The binder covered a long, mostly helical surface of V-type proton ATPase subunit G from flowering plants (Mesangiospermae), where alanines and larger aliphatic side chains lay among charged ones. It was a 70-residue minibinder that met this surface mainly through its first and third helices.

Target sequence: MINLMLASMEANRGQNGIQLLLAAEQEAQRIVATARDAKMARLRQAKEEAEKEIAEFRAQMETEFQRKLAESSGDSGANVKRLEQETEAKIVHLKTEAARISHDVVQMLLKHATTVKN

Starting binder: MSDDELFKKAKEARKTLLKIVASLAEEEGLATDELRKALEKALESDDDDDDLVFAVVEEFKQLYKKKAKS

This is the structural model for those sequences.
């Protein structure tokens, strides 16, 4: 479409220059908006994958904790406390990773919001 | 189309737009030093600074409107 438009506008040189610019601007805005949406989708997917990892790890630790409890009604308090500490440390690590990814998404969105003209 | 092809097309569309602005600014006698510097910066950028590209377009449009009123 743009290439055909450029070729036909050569015959109306001068007064069609600004129309050529406006057409090129519209096409660039369309393609750029689509590319931006694709990038945002990729970042959103990465965030969702990190959150899924946190949920899976938490479920795994809960299962191990419940199995430990069922296995030993008189379990050592030190073993339970150690497992709880290890679980909390892993959760904190995963939450920190997820927050970092979310920060990147927010920064990208803020960059686009502060520079987009309405 | 793949995301990589889309990102390449977006880069090409930005460059084409900047080249049209550059050509038209020279034809109309509106290529100020400020506009030329902004065009050069936008063309050299490897980042996705779409806002710079469209800001250059808006600057040219303002210059064109001013010329049309005179």
């Amino acid at each position: 479409m743009i290439n055909l438009m450029l070729a036909s506008m050569e015959a109306n040189r001068g007064q069609n220059g600004i129309q050529l610019l406006l057409a090129a601007e519209q096409e660039a805005q369309r393609i750029v908006a689509t590319a931006r949406d694709a990038k945002m989708a990729r970042l959103r997917q990465a965030k969702e994958e990190a959150e899924k990892e946190i949920a899976e790890f938490r479920a795994q630790m809960e299962t191990e904790f419940q199995r430990k409890l069922a296995e030993s009604s008189g379990d050592s308090g030190a073993n339970v406390k150690r497992l709880e500490q290890e679980t909390e440390a892993k959760i904190v690590h995963l939450k920190t990773e997820a927050a970092r990814i979310s920060h990147d998404v927010v920064q990208m969105l803020l960059k686009h919001a502060t520079t987009v003209k309405n | 189309m793949s995301d990589d092809e889309l990102f390449k097309k977006a880069k090409e569309a930005r460059k084409t737009l900047l080249k049209i602005v550059a050509s038209l600014a020279e034809e109309e006698g509106l290529a100020t030093d400020e506009l030329r510097k902004a065009l050069e910066k936008a063309l050299e950028s490897d980042d996705d600074d779409d806002d710079l590209v469209f800001a250059v377009v808006e600057e040219f449009k303002q210059l064109y409107k001013k010329k049309a009123k005179s």

All structures and effects described here were computed, and none was measured by experiment. Each candidate was made from the current lead, the best design up to that point. Residues belong to the binder unless assigned to the target.

## Candidate 1: L6K, S23R

In helix 1, L6 rested against target T34 and A35, while S23 had no steady partner. Taken together, L6K and S23R appeared to favor predicted binding, and both were carried forward. K6 kept the leucine's contacts, R23 reached target M9 and formed a salt bridge with target E10, and T16 gained a hydrogen bond to target N3. The new charge pair was a plausible cause, although neither mutation was tested alone.

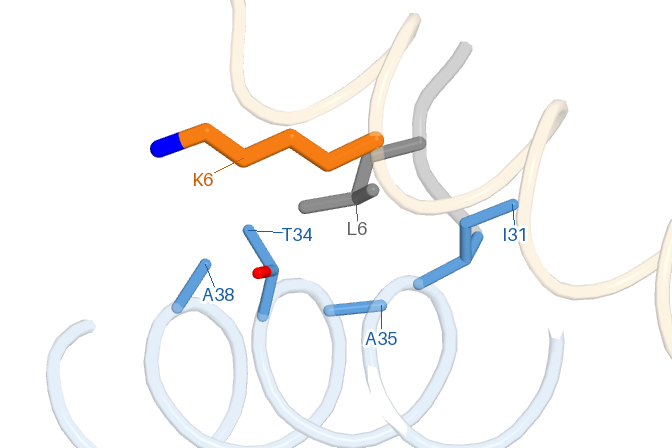
L6K beside target I31, T34, A35 and A38, with the old side chain gray, the new one orange and target residues blue. Dashes in these pictures mark polar contacts in a single prediction; the discussion ignores those that don't recur across predictions.

## Candidate 2: D3Q, L24W

D3 formed a salt bridge with target R42, and L24, farther along helix 1, lay against target M9, G17, I18 and L21. The D3Q/L24W complex was predicted to be less tight than that of the current lead. Q3 hydrogen-bonded to target R42 and the A38 backbone, and W24 kept the leucine's partners, but I20 lost target L21. Either the missing charge or the bulky indole could have been responsible.

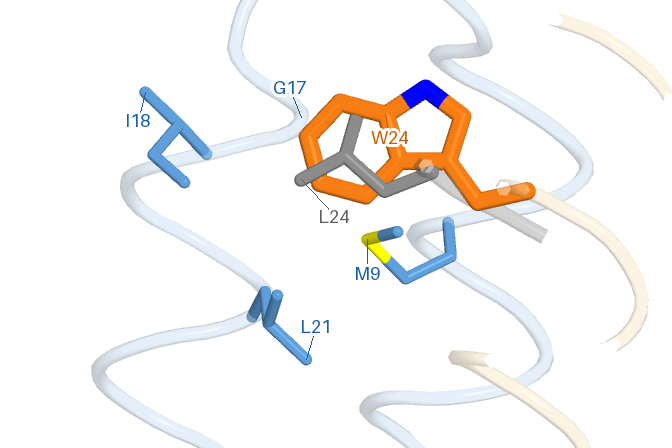
L24W with target M9, G17, I18 and L21.

## Candidate 3: F7W, F54M

F7 in helix 1 covered target A35, A38, K39 and R42, and F54 in helix 3 covered target E25, A28 and Q29. The F7W/F54M variant was a weaker predicted binder than the current lead. W7 retained only target K39, and M54 only target Q29, suggesting that phenyl rings fitted this alanine-rich stretch better.

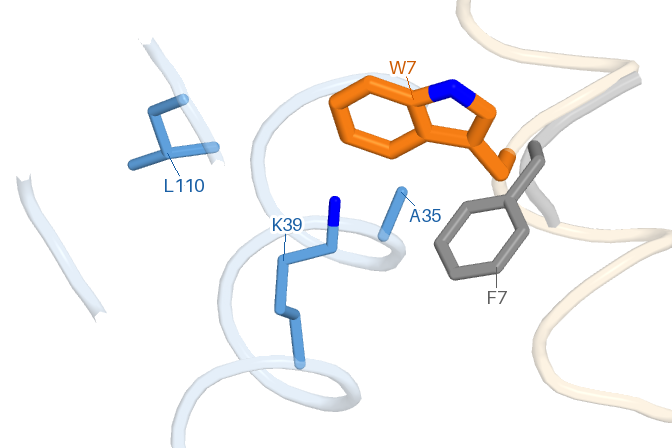
F7W with target A35, K39 and L110, the old binder overlaid on the new pose.

## Candidate 4: L17M, L24I, K61F

L17 in helix 1 touched target A24, E25 and A28, L24 sat over target G17, and K61 in helix 3 paired with target E25. Jointly, L17M, L24I and K61F appeared to disfavor predicted binding strongly. The binder could no longer be placed reliably, so altered packing and the lost charge remained only possible explanations.

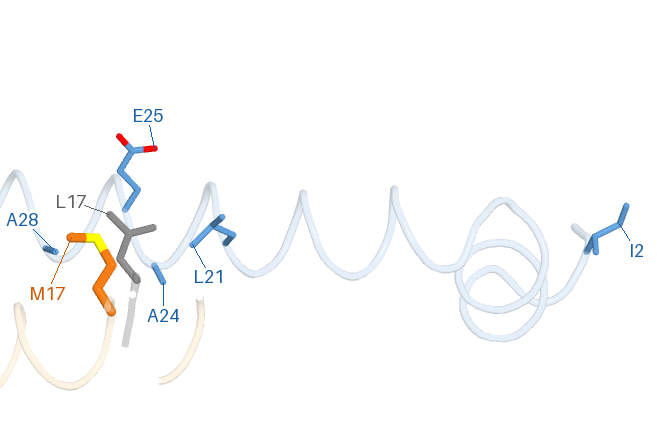
L17M with target I2, L21, A24, E25 and A28.

## Candidate 5: D4S, D48N

D4 in helix 1 and D48 in a loop formed salt bridges with target R42 and K39, respectively. The D4S/D48N complex was modelled as about as tight as the current lead's, and the mutations were not kept. S4 had no steady contact, while N48 hydrogen-bonded to target K39 and the K111 backbone. The bridges seemed dispensable, or else the new contacts compensated.

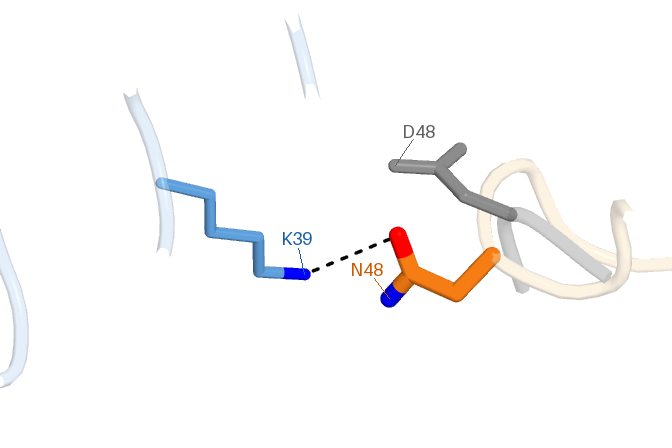
D48N with target K39.

## Candidate 6: D3Q, L17F, R23Y

D3 and R23 paired with target R42 and E10, and between them L17 lay against target A24, E25 and A28. The D3Q/L17F/R23Y variant was predicted to be a far weaker binder than the current lead. No dependable arrangement emerged. The ring at position 17 may have crowded the target helix while the flanking charge pairs were removed.

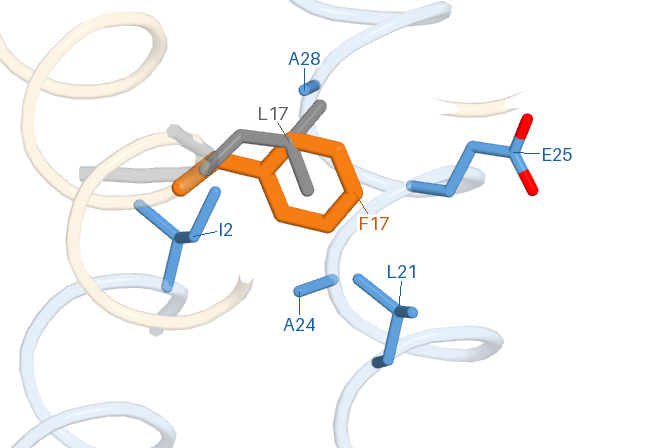
L17F overlaid on the earlier pose, near target L21, A24, E25 and A28.

## Candidate 7: D4E, K11R

In helix 1, D4 paired with target R42, whereas K11 had no lasting contact. Together, D4E and K11R appeared neutral for predicted binding, and the current lead stood. E4 preserved the salt bridge and R11 stayed unengaged, as might be expected of mutations that conserved charge.

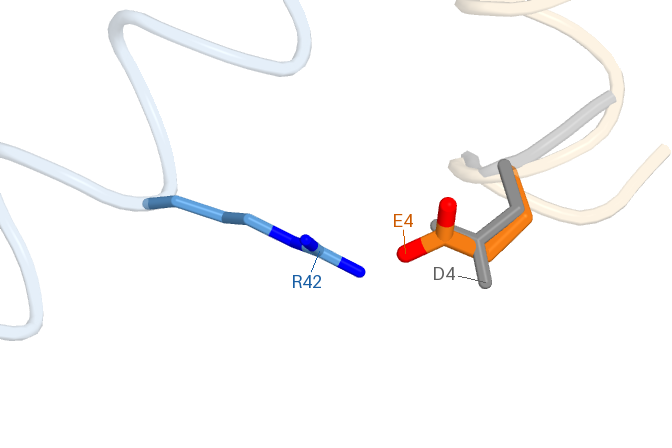
D4E with target R42.

## Candidate 8: A13F, R23N, K61Y

A13 in helix 1 faced target A28 and I31, while R23 and K61 paired with target E10 and E25. The A13F/R23N/K61Y complex was computed to be much looser than the current lead's. Its geometry was too uncertain to interpret, but a large ring in an alanine's space and the removal of positive charges were both plausible liabilities.

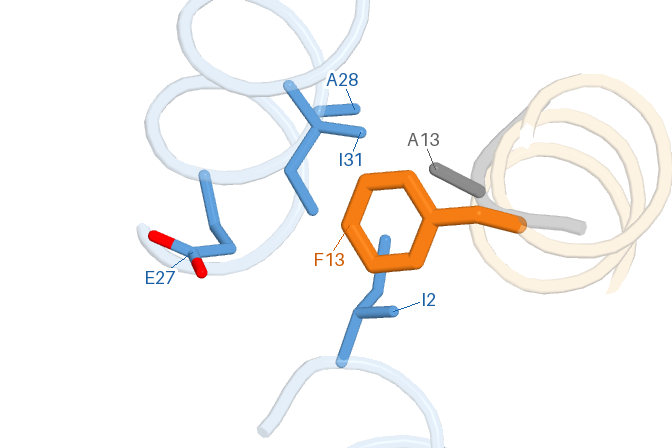
A13F overlaid on the earlier pose, near target I2, E27, A28 and I31.

## Candidate 9: V21I, L24W

V21 in helix 1 only grazed target L21, which L24 contacted along with target M9, G17 and I18. The V21I/L24W variant was a weaker predicted binder than the current lead. I21 remained peripheral, and both W24 and I20 lost target L21. This second setback with tryptophan suggested that its bulk disturbed neighboring packing.

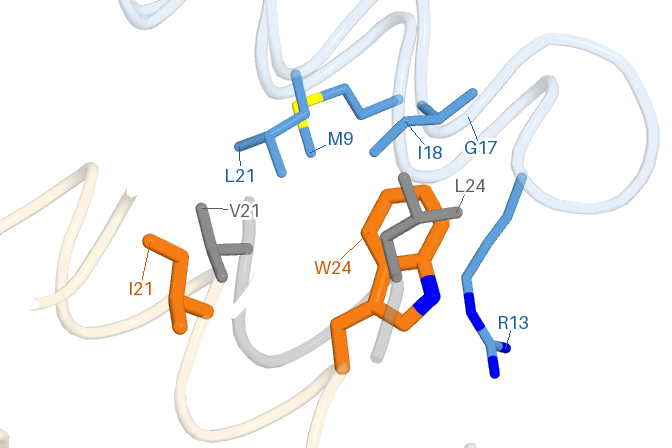
L24W and V21I with target M9, R13, G17, I18 and L21.

## Candidate 10: E27F, D50N, A55G

E27 in helix 1 brushed target R13 and G14. In helix 3, D50 touched target V32 and paired with target R36, while A55 had no steady partner. As a set, E27F, D50N and A55G appeared to favor predicted binding, and all three entered the current lead. F27 spread across target M9, E10, R13 and G14, N50 kept target V32 without the salt bridge, and G55 stayed unengaged. The added aromatic packing probably outweighed the contacts lost.

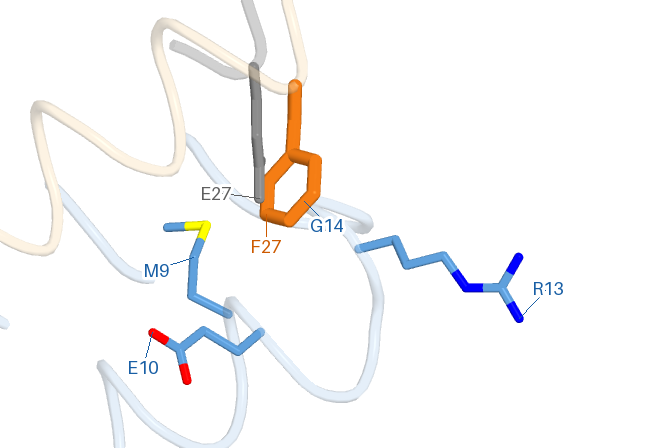
E27F with target M9, E10, R13 and G14.

## Candidate 11: D49G, E58L

The loop residue D49 made no steady contact, and E58 in helix 3 lay near the like-charged target E25. The D49G/E58L complex was predicted to be far less tight than the current lead's. No trustworthy placement was found, and the earlier contacts did not explain the loss, since removing a repulsion would ordinarily help.

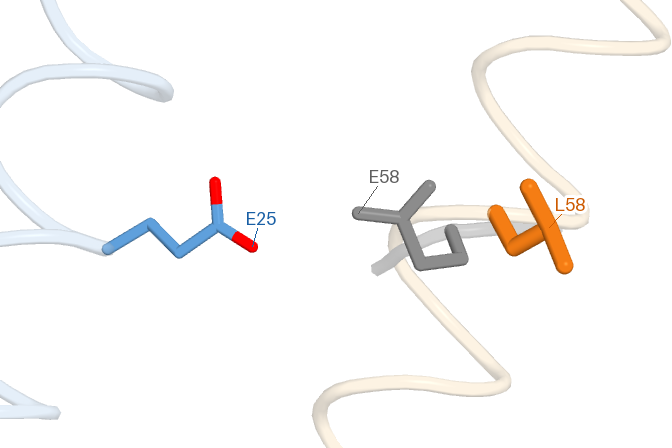
E58L overlaid on the earlier pose, near target E25.

## Candidate 12: A13V, F27L, D49E

A13 touched target A28 and I31, F27 covered target M9, E10, R13 and G14, and D49 was unengaged. The A13V/F27L/D49E variant was modelled as a weaker binder than the current lead. V13 added target I2 and E49 found no partner, while L27 held only target R13 and R23 lost its salt bridge. Leucine probably could not replace the ring's broad face.

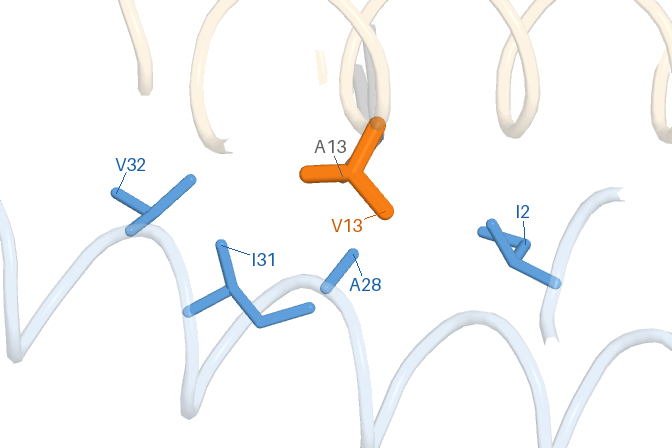
A13V with target I2, A28, I31 and V32.

## Candidate 13: L24P, D49E, K61E

L24 occupied the patch around target G17, D49 had no regular partner, and K61 paired with target E25. In combination, L24P, D49E and K61E appeared to disfavor predicted binding severely. New contacts could not be assigned with confidence. Proline may have distorted helix 1, and E61 may have repelled target E25.

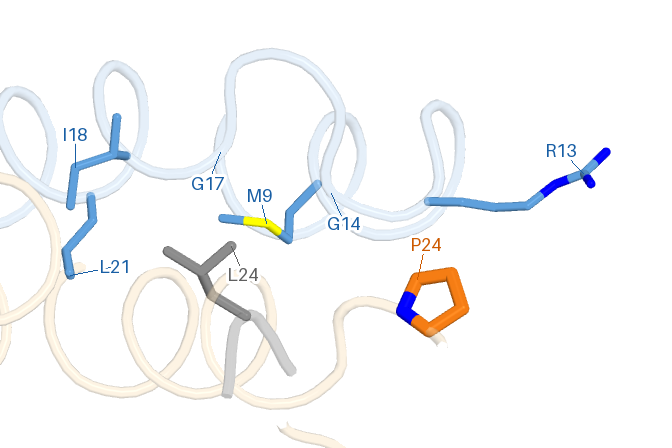
L24P overlaid on the earlier pose, near target M9, G17, I18 and L21.

## Candidate 14: K9E, L17V, K61I

K9 in helix 1 leaned on target I31, L17 met target A24, E25 and A28, and K61 paired with target E25. The K9E/L17V/K61I complex was expected to hold much less tightly than the current lead's. Its structure remained uncertain. A shorter, branched residue at position 17 and the loss of positive charge could each have contributed.

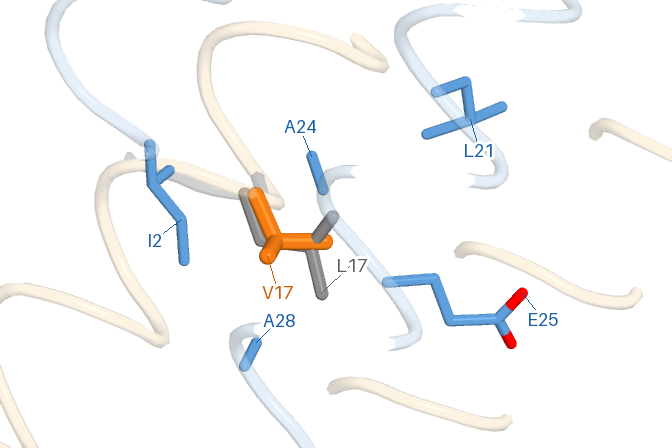
L17V overlaid on the earlier pose, near target L21, A24, E25 and A28.

## Candidate 15: K19E, R23S, F27E

Along helix 1, K19 touched target L6, R23 paired with target E10, and F27 covered target M9, E10, R13 and G14. The K19E/R23S/F27E variant was a weaker predicted binder than the current lead. None of the new residues held a steady contact, and T16 lost its hydrogen bond to target N3. The more acidic, less hydrophobic face seemed poorly matched to the surroundings of target E10.

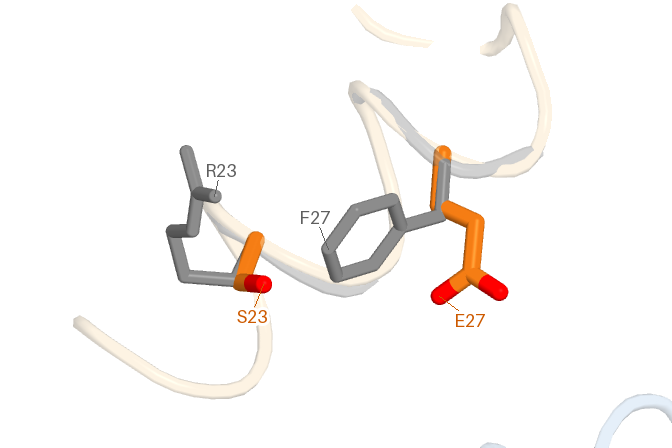
F27E and R23S, the old binder overlaid on the new pose, with no target residue near enough to draw.

## Candidate 16: F27E, N50D

F27 lay over target M9, E10, R13 and G14, and N50 touched target V32. Taken as a pair, the reversions F27E and N50D appeared to disfavor predicted binding. D50 regained its bridge to target R36, but E27 merely skimmed the ring's former site. A55G, still present, thus seemed insufficient for the earlier gain, and F27 remained its likeliest source.

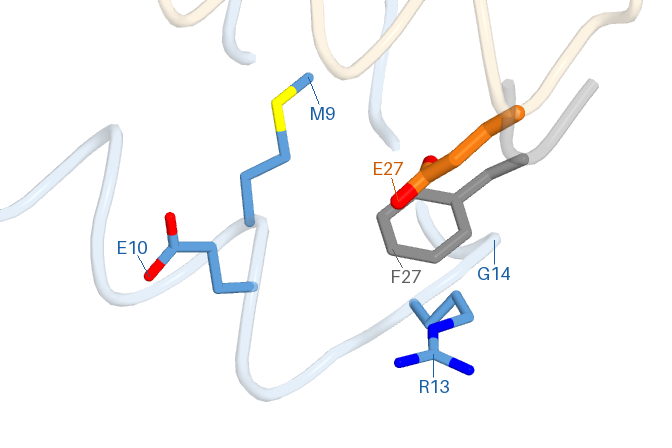
F27E with target M9, E10, R13 and G14.

## The resulting design

Candidate 10 was the best overall, carrying L6K, S23R, E27F, D50N and A55G. It was predicted to bind far better than the starting design, through a confidently modelled interface.

Final binder: MSDDEKFKKAKEARKTLLKIVARLAEFEGLATDELRKALEKALESDDDDNDLVFGVVEEFKQLYKKKAKS

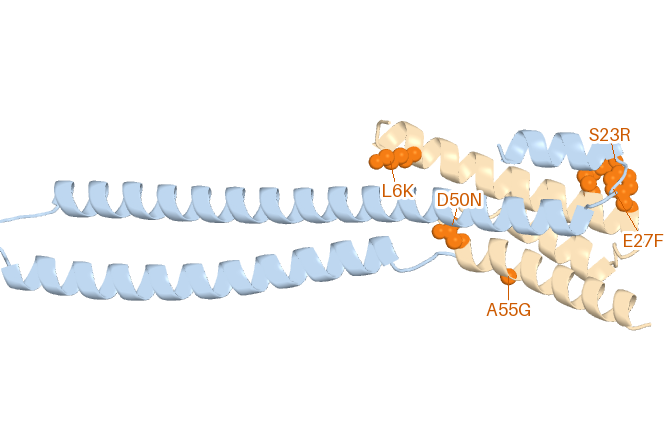
The final complex, with the target pale blue, the binder pale orange and side chains that differ from the start as orange spheres.

## What the target asked of a binder

The predictions favored a nonpolar stripe sized to the target's surface: phenylalanines at binder positions 7 and 54, a small residue at 13, and leucines at 17 and 24. They also favored an aromatic ring at 27, over the target's R13–G14 loop, and positive side chains at 23 and 61, opposite target E10 and E25. Because mutations always came in groups, these individual preferences remained inferences.

Binder positions 4, 11 and 48 tolerated the polar replacements tried. The predictions disfavored candidates with tryptophan at 7 or 24, phenylalanine at 13, proline at 24 or glutamate at 27. Every candidate that replaced L17 or K61 fared far worse, as did the D49G/E58L pair, so those residues seemed best left in place.